Q: The target is 8-oxo-dGTP diphosphatase from a Clostridiales bacterium.

Target sequence: MSEGHGEILVVAALIAGPPHNGLPTWLLTRRSTPGAGYGQWELPGGKVEPGESPADALVRELQEELSITARIGRRRHVLSYKYPARRVILISFEVESEEKTWQLSVHDEARFVTAAEALTLPLLPADFYLFDDLMN

Starting binder sequence: DHFELEEIEGNVLLFFRIRDDGDDRTMLISALEYMKKNKLSKSIVKQILKILKKVFEDPKEFDKIVKEYLKQ

In silico complex, binder last:
């Protein structure tokens, strides 16, 4: 029963922005809630809740965090990453949004960045691996 | 291949880089092929399958695919 308590399922959105110098850009958001991860950049997303599919969780999270109606595309990454307190299973999806502007709720900034630019920001540790892959 | 397994800095057990459609069946078959081709230990295979089952939308279909694959 208890083996899953140290593991959580987290979904993240790869929302493409306008290319910069011919390179893809992705929406990054900066955490503004007090606590762990304050001031760090991440792909928008969150925990999958009981009874929820990963895709449904991502739709819910994007509505909550950005006030957008998302269409979930293909899965790009599955990453199992061990943080000190727990293992996170991070699943990234390509996401389409009809909206191109956001209403932020738990973040204080949203920015379209290239993968190279993302790697220069204070990223959450697991997100680093995703952007390292996106460099190519 | 559509799948890479890496241990990076000791914190990463699994990193799938998905290059195709990314549906559940394709992901699982790709992972099974990778693990067989690279002759991964039973302990590591069990850990990877446990993670993939949590990602899979239909756990009964997951089990069915694994069973059919192992019959070969």
């Amino acid at each position: 029963m208890s083996e899953g308590h140290g593991e959580i399922l987290v979904v993240a959105a790869l929302i493409a922005g306008p290319p910069h110098n011919g390179l893809p850009t992705w929406l990054l958001t900066r955490r503004s809630t007090p606590g762990a991860g304050y001031g760090q950049w991440e792909l928008p997303g969150g925990k999958v809740e009981p009874g929820e599919s990963p895709a449904d969780a991502l739709v819910r999270e994007l509505q909550e965090e950005l006030s957008i109606t998302a269409r979930i595309g293909r899965r790009r990454h599955v990453l199992s990453y061990k943080y000190p307190a727990r293992r996170v299973i991070l699943i990234s999806f390509e996401v389409e949004s009809e909206e191109k502007t956001w209403q932020l709720s738990v973040h204080d900034e949203a920015r379209f960045v290239t993968a190279a630019e993302a790697l220069t920001l204070p990223l959450l540790p697991a997100d680093f691996y995703l952007f390292d892959d996106l460099m190519n | 291949d559509h799948f890479e397994l890496e241990e990076i800095e000791g914190n990463v057990l699994l990193f799938f880089r998905i290059r195709d459609d990314g549906d559940d069946r394709t992901m699982l078959i790709s992972a099974l092929e990778y693990m067989k081709k690279n002759k991964l230990s039973k302990s590591i295979v069990k850990q990877i399958l446990k993670i993939l089952k949590k990602v899979f939308e239909d756990p009964k279909e997951f089990d069915k695919i694994v069973k059919e694959y192992l019959k070969q």

A: All structures and binding effects here are computed predictions, with no experimental measurements behind them.

Q: The first step makes the binder substitutions N11->G, R19->E and D20->E. N11, on strand 2, hydrogen-bonds to target Y81 and K82. In the following loop, R19 pairs with target D133, and the backbone of D20 bonds to target R74. What happens?

A: Predicted binding is essentially unchanged, so the start remains the running best. G11 only grazes target R87, while E19 brushes target R74 and E20 rests against it. A new salt bridge from binder K50 to target E7 may offset the losses.

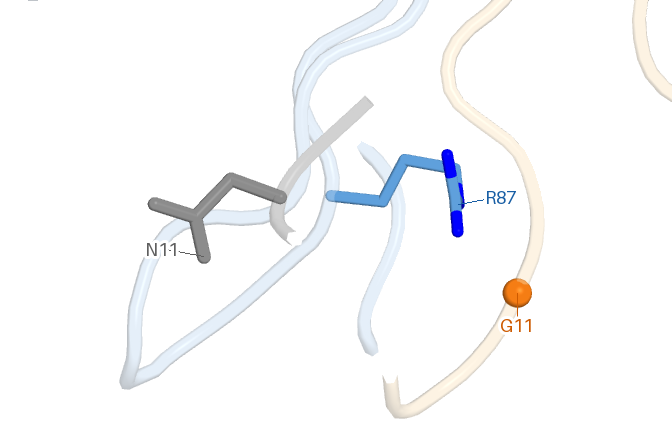
N11->G near target R87, with the old binder overlaid on the new pose, the old side chain gray, the new residue orange and the target blue. Throughout, dashed lines are the polar contacts of just the one model drawn; some don't hold up in repeat predictions, and the text doesn't count them.

Q: What about F15->I with D20->P? F15, on strand 2, lies against target H77, L79, Y129, L130 and D133.

A: Computed binding stays about level, and neither is kept. I15 reaches only target L79 and D133, and P20 leans on target R74. An aromatic ring seems dispensable at binder position 15.

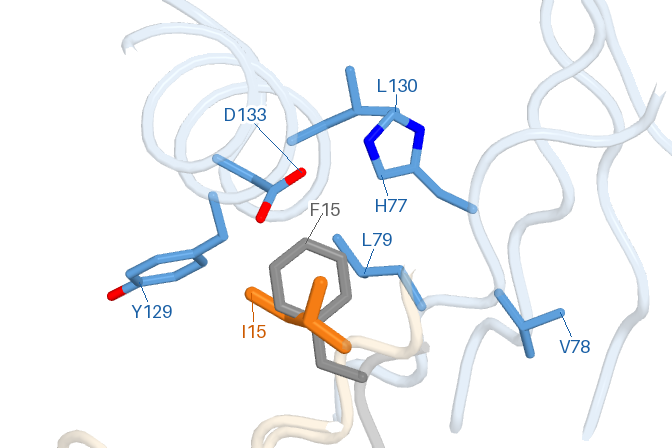
F15->I among target H77, L79, Y129, L130 and D133.

Q: Next come L14->V, R17->Q and V55->F. On strand 2, L14 pairs backbones with target S80 and R17 salt-bridges to target D133. V55, on helix 2, touches target V78 and I91.

A: Predicted affinity is far lower, with no reliable bound arrangement. Phenylalanine may crowd the hydrophobic patch, and glutamine cannot form a salt bridge, but the effects cannot be separated.

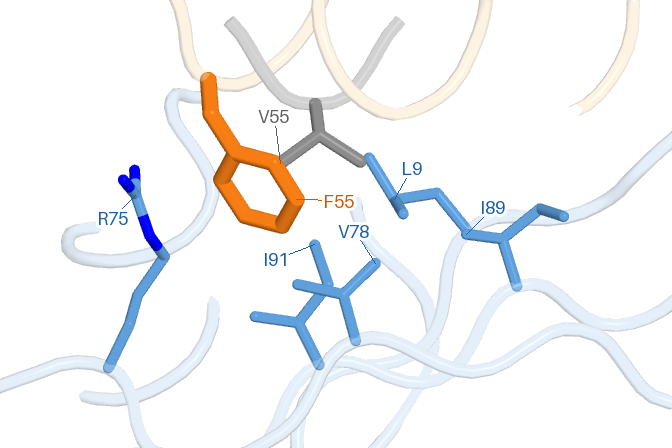
V55->F beside target V78, I89 and I91.

Q: And R17->H with D20->L, at the contacts with target D133 and R74?

A: This falls far behind in the prediction, and its placement is uncertain. Histidine is shorter than arginine and mostly neutral, so losing the charge pair is one plausible cause.

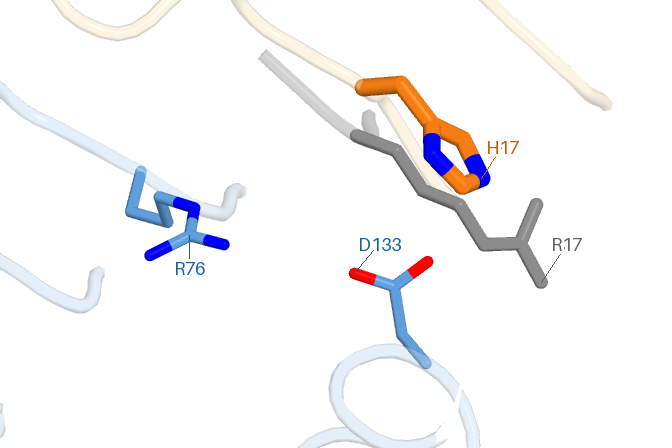
R17->H with target R76 and D133.

Q: How do I8->A and F16->G fare? I8, on strand 1, touches target Y129, and F16, on strand 2, pairs backbones with target V78.

A: The modelled interaction gets much weaker, and no convincing complex emerges. Both remove hydrophobic bulk, and flexible glycine may loosen the pairing strand.

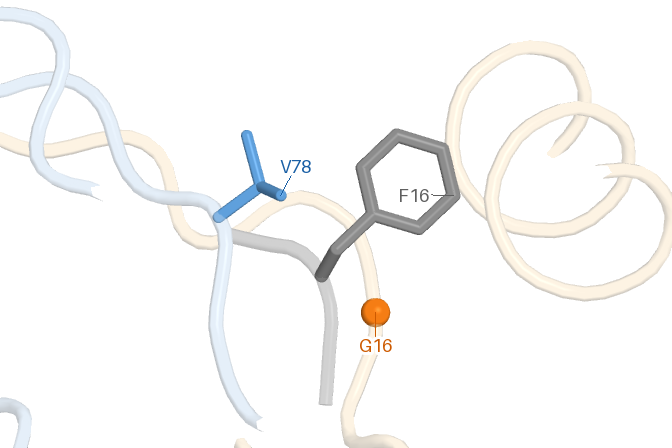
F16->G opposite target V78.

Q: What of F15->N and F16->Y, where the binder meets target L79, Y129 and V78?

A: Computed binding goes down sharply, leaving no trustworthy contacts to inspect. Polar asparagine probably suits that largely hydrophobic surface poorly, though the tyrosine could also contribute.

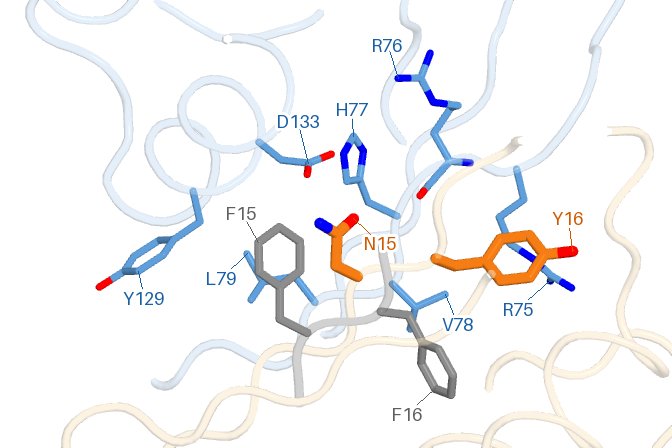
F15->N and F16->Y overlaid on the earlier design's pose, near target H77, V78, L79 and Y129.

Q: The next step combines L14->K, R19->E and M27->N. L14 pairs with target S80, R19 with target D133, and M27, on helix 1, touches target R75.

A: Predicted binding is greatly reduced, with no dependable placement. R19->E is tolerated in the first step, which casts suspicion on making binder positions 14 and 27 polar.

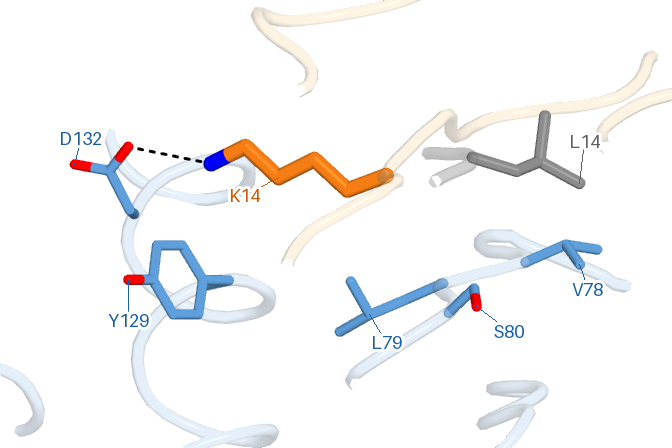
L14->K near target L79, S80 and Y129.

Q: What about L13->N, D20->P and K71->S? L13, on strand 2, pairs backbones with target S80, D20 bonds to target R74, and K71, on helix 3, has no lasting target contact.

A: This comes out far ahead in the prediction and becomes the running best. N13 lies against target Y81 and hydrogen-bonds to the backbone of target K82, while P20 rests on target R74. Binder L14 gains packing against target L79 and S80, although binder R19 loses its salt bridge. The asparagine may help seat the strand, but it is never tested alone.

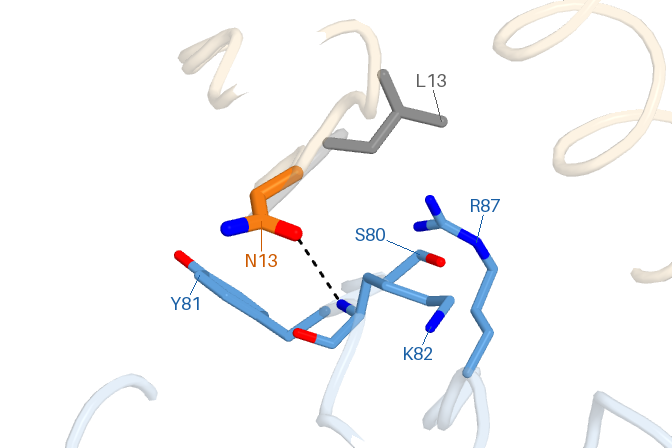
L13->N beside target S80, Y81, K82 and R87.

Q: From that design, what do F16->Y, P20->D and M27->W do? F16 and M27 now both touch target V78, and P20 touches target R74.

A: Predicted affinity is much lower. D20 still meets target R74, but Y16 keeps only its backbone bond and W27 merely skims target R75. Lost packing around target V78 is a likely cause.

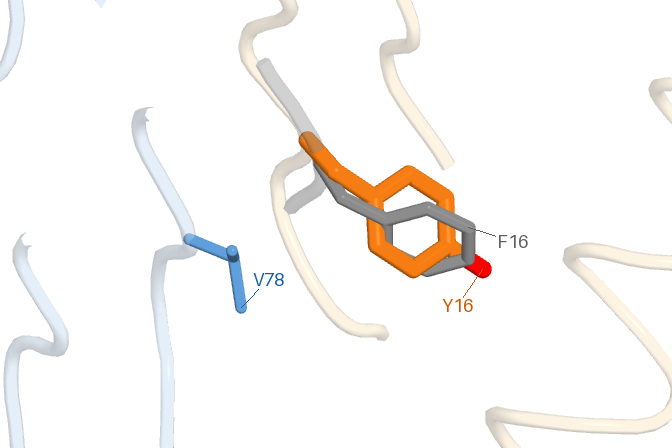
F16->Y next to target V78.

Q: And F15->I with R19->E? F15 still covers the patch around target L79, while R19 now only brushes target R74.

A: Predicted binding is improved, making this the running best. I15 touches target H77, L79, Y129 and D133 but gives up L130, and E19 hardly engages the target. These contacts do not explain the gain. Both substitutions appear earlier without benefit, so their context may matter.

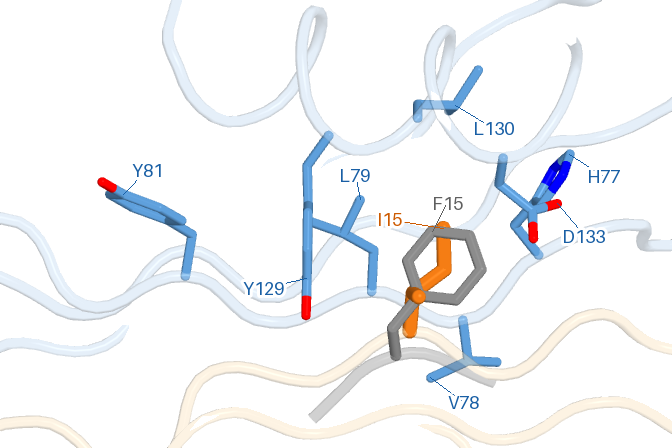
F15->I amid target H77, L79, Y129, L130 and D133.

Q: Next are N11->E and I18->L, both on strand 2. N11 touches target K82, while I18 lies along target R75 and R76 and bonds through its backbone to target R74 and R76.

A: The modelled interaction is about as strong, and neither is carried forward. E11 adds a salt bridge to target R87 and L18 also reaches target H77, so extra contacts need not bring a gain.

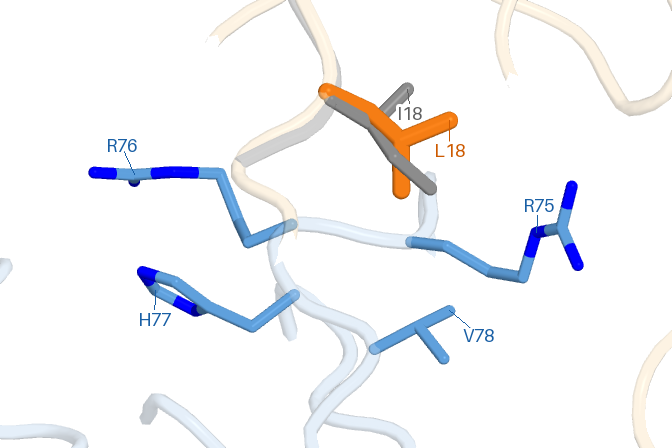
I18->L along target R75, R76, H77 and V78.

Q: What about F16->V, L40->K and K54->Q? F16 pairs with target V78, loop residue L40 has no stable target contact, and K54, on helix 2, touches target I89.

A: Computed binding goes down. V16 keeps the backbone bond and Q54 adds a hydrogen bond to target E7, but binder L14 loses its packing on target L79 and S80. The strand may sit less snugly.

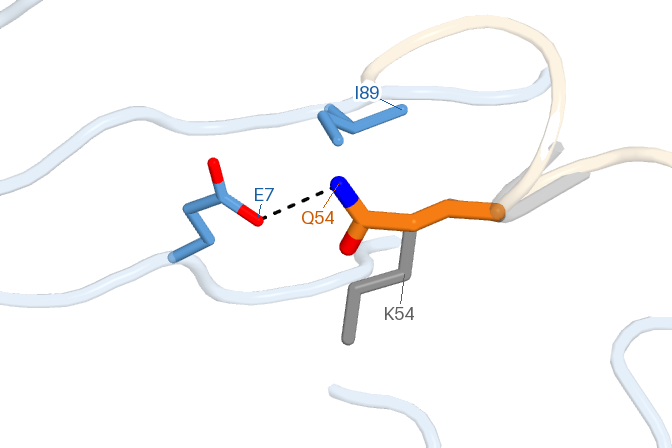
K54->Q with target E7 and I89.

Q: Then come V12->Q, E19->Y and V55->T. The backbone of V12, on strand 2, bonds to target R87, E19 grazes target R74, and V55 sits against target V78 and I91.

A: The variant comes out far behind in the prediction. T55 keeps its packing and adds hydrogen bonds to target R75, yet binder N11 and L14 lose packing. Making two valines polar may cost more than the new bonds return.

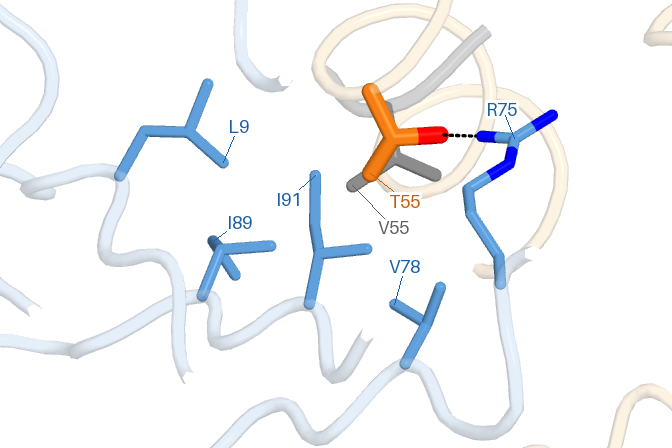
V55->T near target R75, V78 and I91.

Q: How about N13->D and I18->Q? N13 contacts target Y81, K82 and Y129, and I18 spans target R74 to R76.

A: The modelled interaction gets far weaker, and the binder sits differently. D13 and Q18 make only backbone bonds, to target S80 and R76 respectively. One or both of the old side chains probably help position the strand.

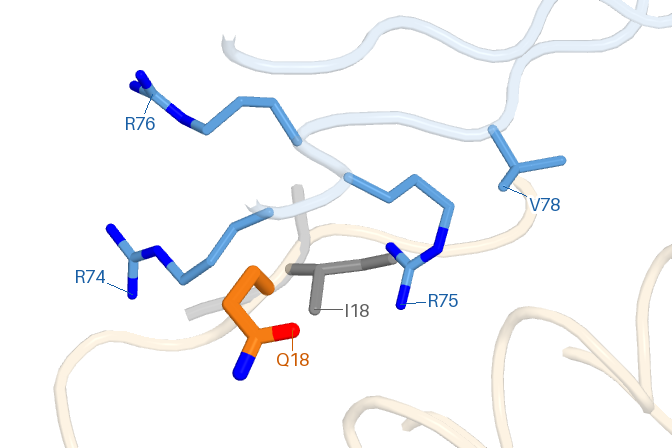
I18->Q beside target R74, R75, R76 and V78.

Q: What follows from F16->L, I18->V and D24->L? F16 and I18 pair with target V78 and R76, and D24, on helix 1, salt-bridges to target R75.

A: Predicted binding is reduced. The backbone pairing survives, but L24 can only rest against target R75. Losing that charge pair may matter, although binder E57 forms a replacement, so the cause is unclear.

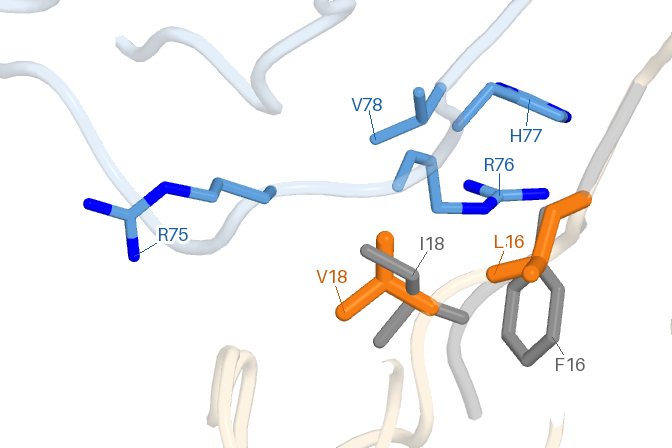
I18->V and F16->L along target R75 to V78.

Q: And L14->F with F16->V? L14 lies against target L79 and S80, and F16 pairs with target V78.

A: Predicted affinity is about the same, so the running best stands. Both backbone bonds persist, and the backbone of F14 bonds to target Y129, while binder helix 2 loses some contacts. These positions seem to accept certain other hydrophobic residues.

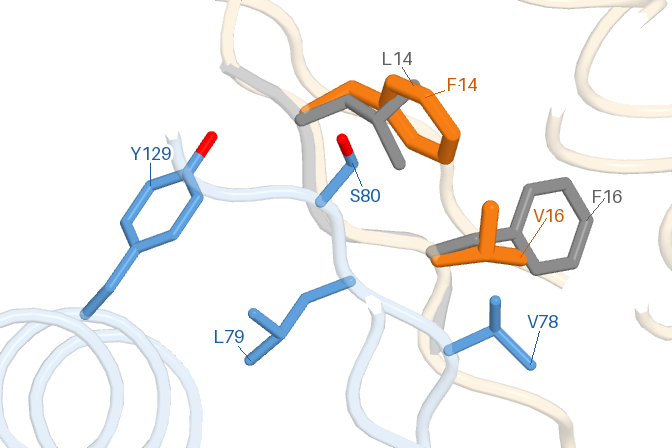
L14->F and F16->V near target V78, L79, S80 and Y129.

Q: What about P20->D, S43->K and Y69->F? P20 rests on target R74, while S43 on helix 2 and Y69 on helix 3 make no consistent target contact.

A: Computed binding goes down, even though D20 salt-bridges to target R74. Proline's rigidity may serve the loop better, or the other substitutions may affect the fold.

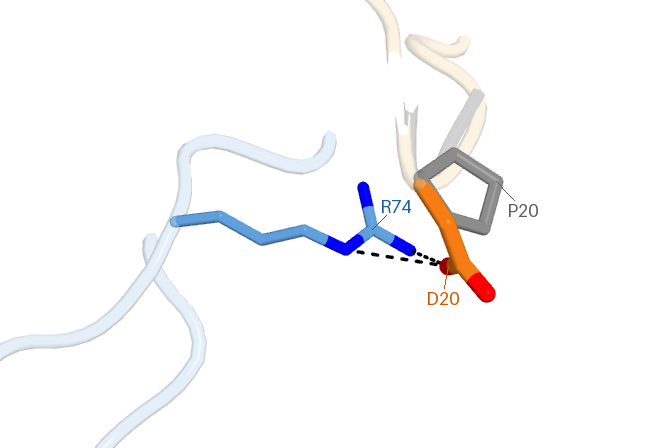
P20->D beside target R74.

Q: Which design is best overall?

A: The one carrying L13->N, F15->I, R19->E, D20->P and K71->S, which has a confidently modelled interface and is far ahead of the start in the prediction.

Its sequence: DHFELEEIEGNVNLIFRIEPDGDDRTMLISALEYMKKNKLSKSIVKQILKILKKVFEDPKEFDKIVKEYLSQ

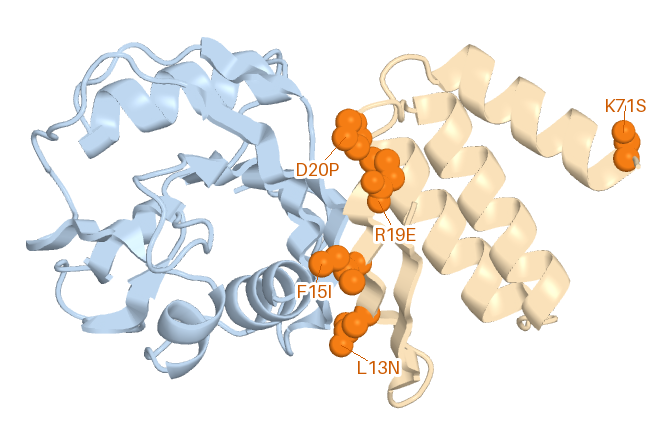
The whole final complex, with the target pale blue, the binder pale orange and side chains that differ from the start as orange spheres.

Q: So what does this target want from a binder?

A: The predictions favor a strand whose residues 14, 16 and 18 pair backbones with target S80, V78 and R76 and carry hydrophobic side chains. Along it they favor asparagine at 13 by target Y81 and K82, isoleucine at 15 against target L79 and Y129, and arginine at 17 for target D133. Around the strand, the preferred binder has P20 on target R74, acidic D24 by target R75, and hydrophobic M27, I51 and V55 over target V78, I89 and I91.

They disfavor combinations that put polar residues at binder positions 14, 15, 18 or 55, glycine or tyrosine at 16, or bulky rings at 27 or 55, as well as those that replace R17. Every step changes several residues, so each individual preference is an inference.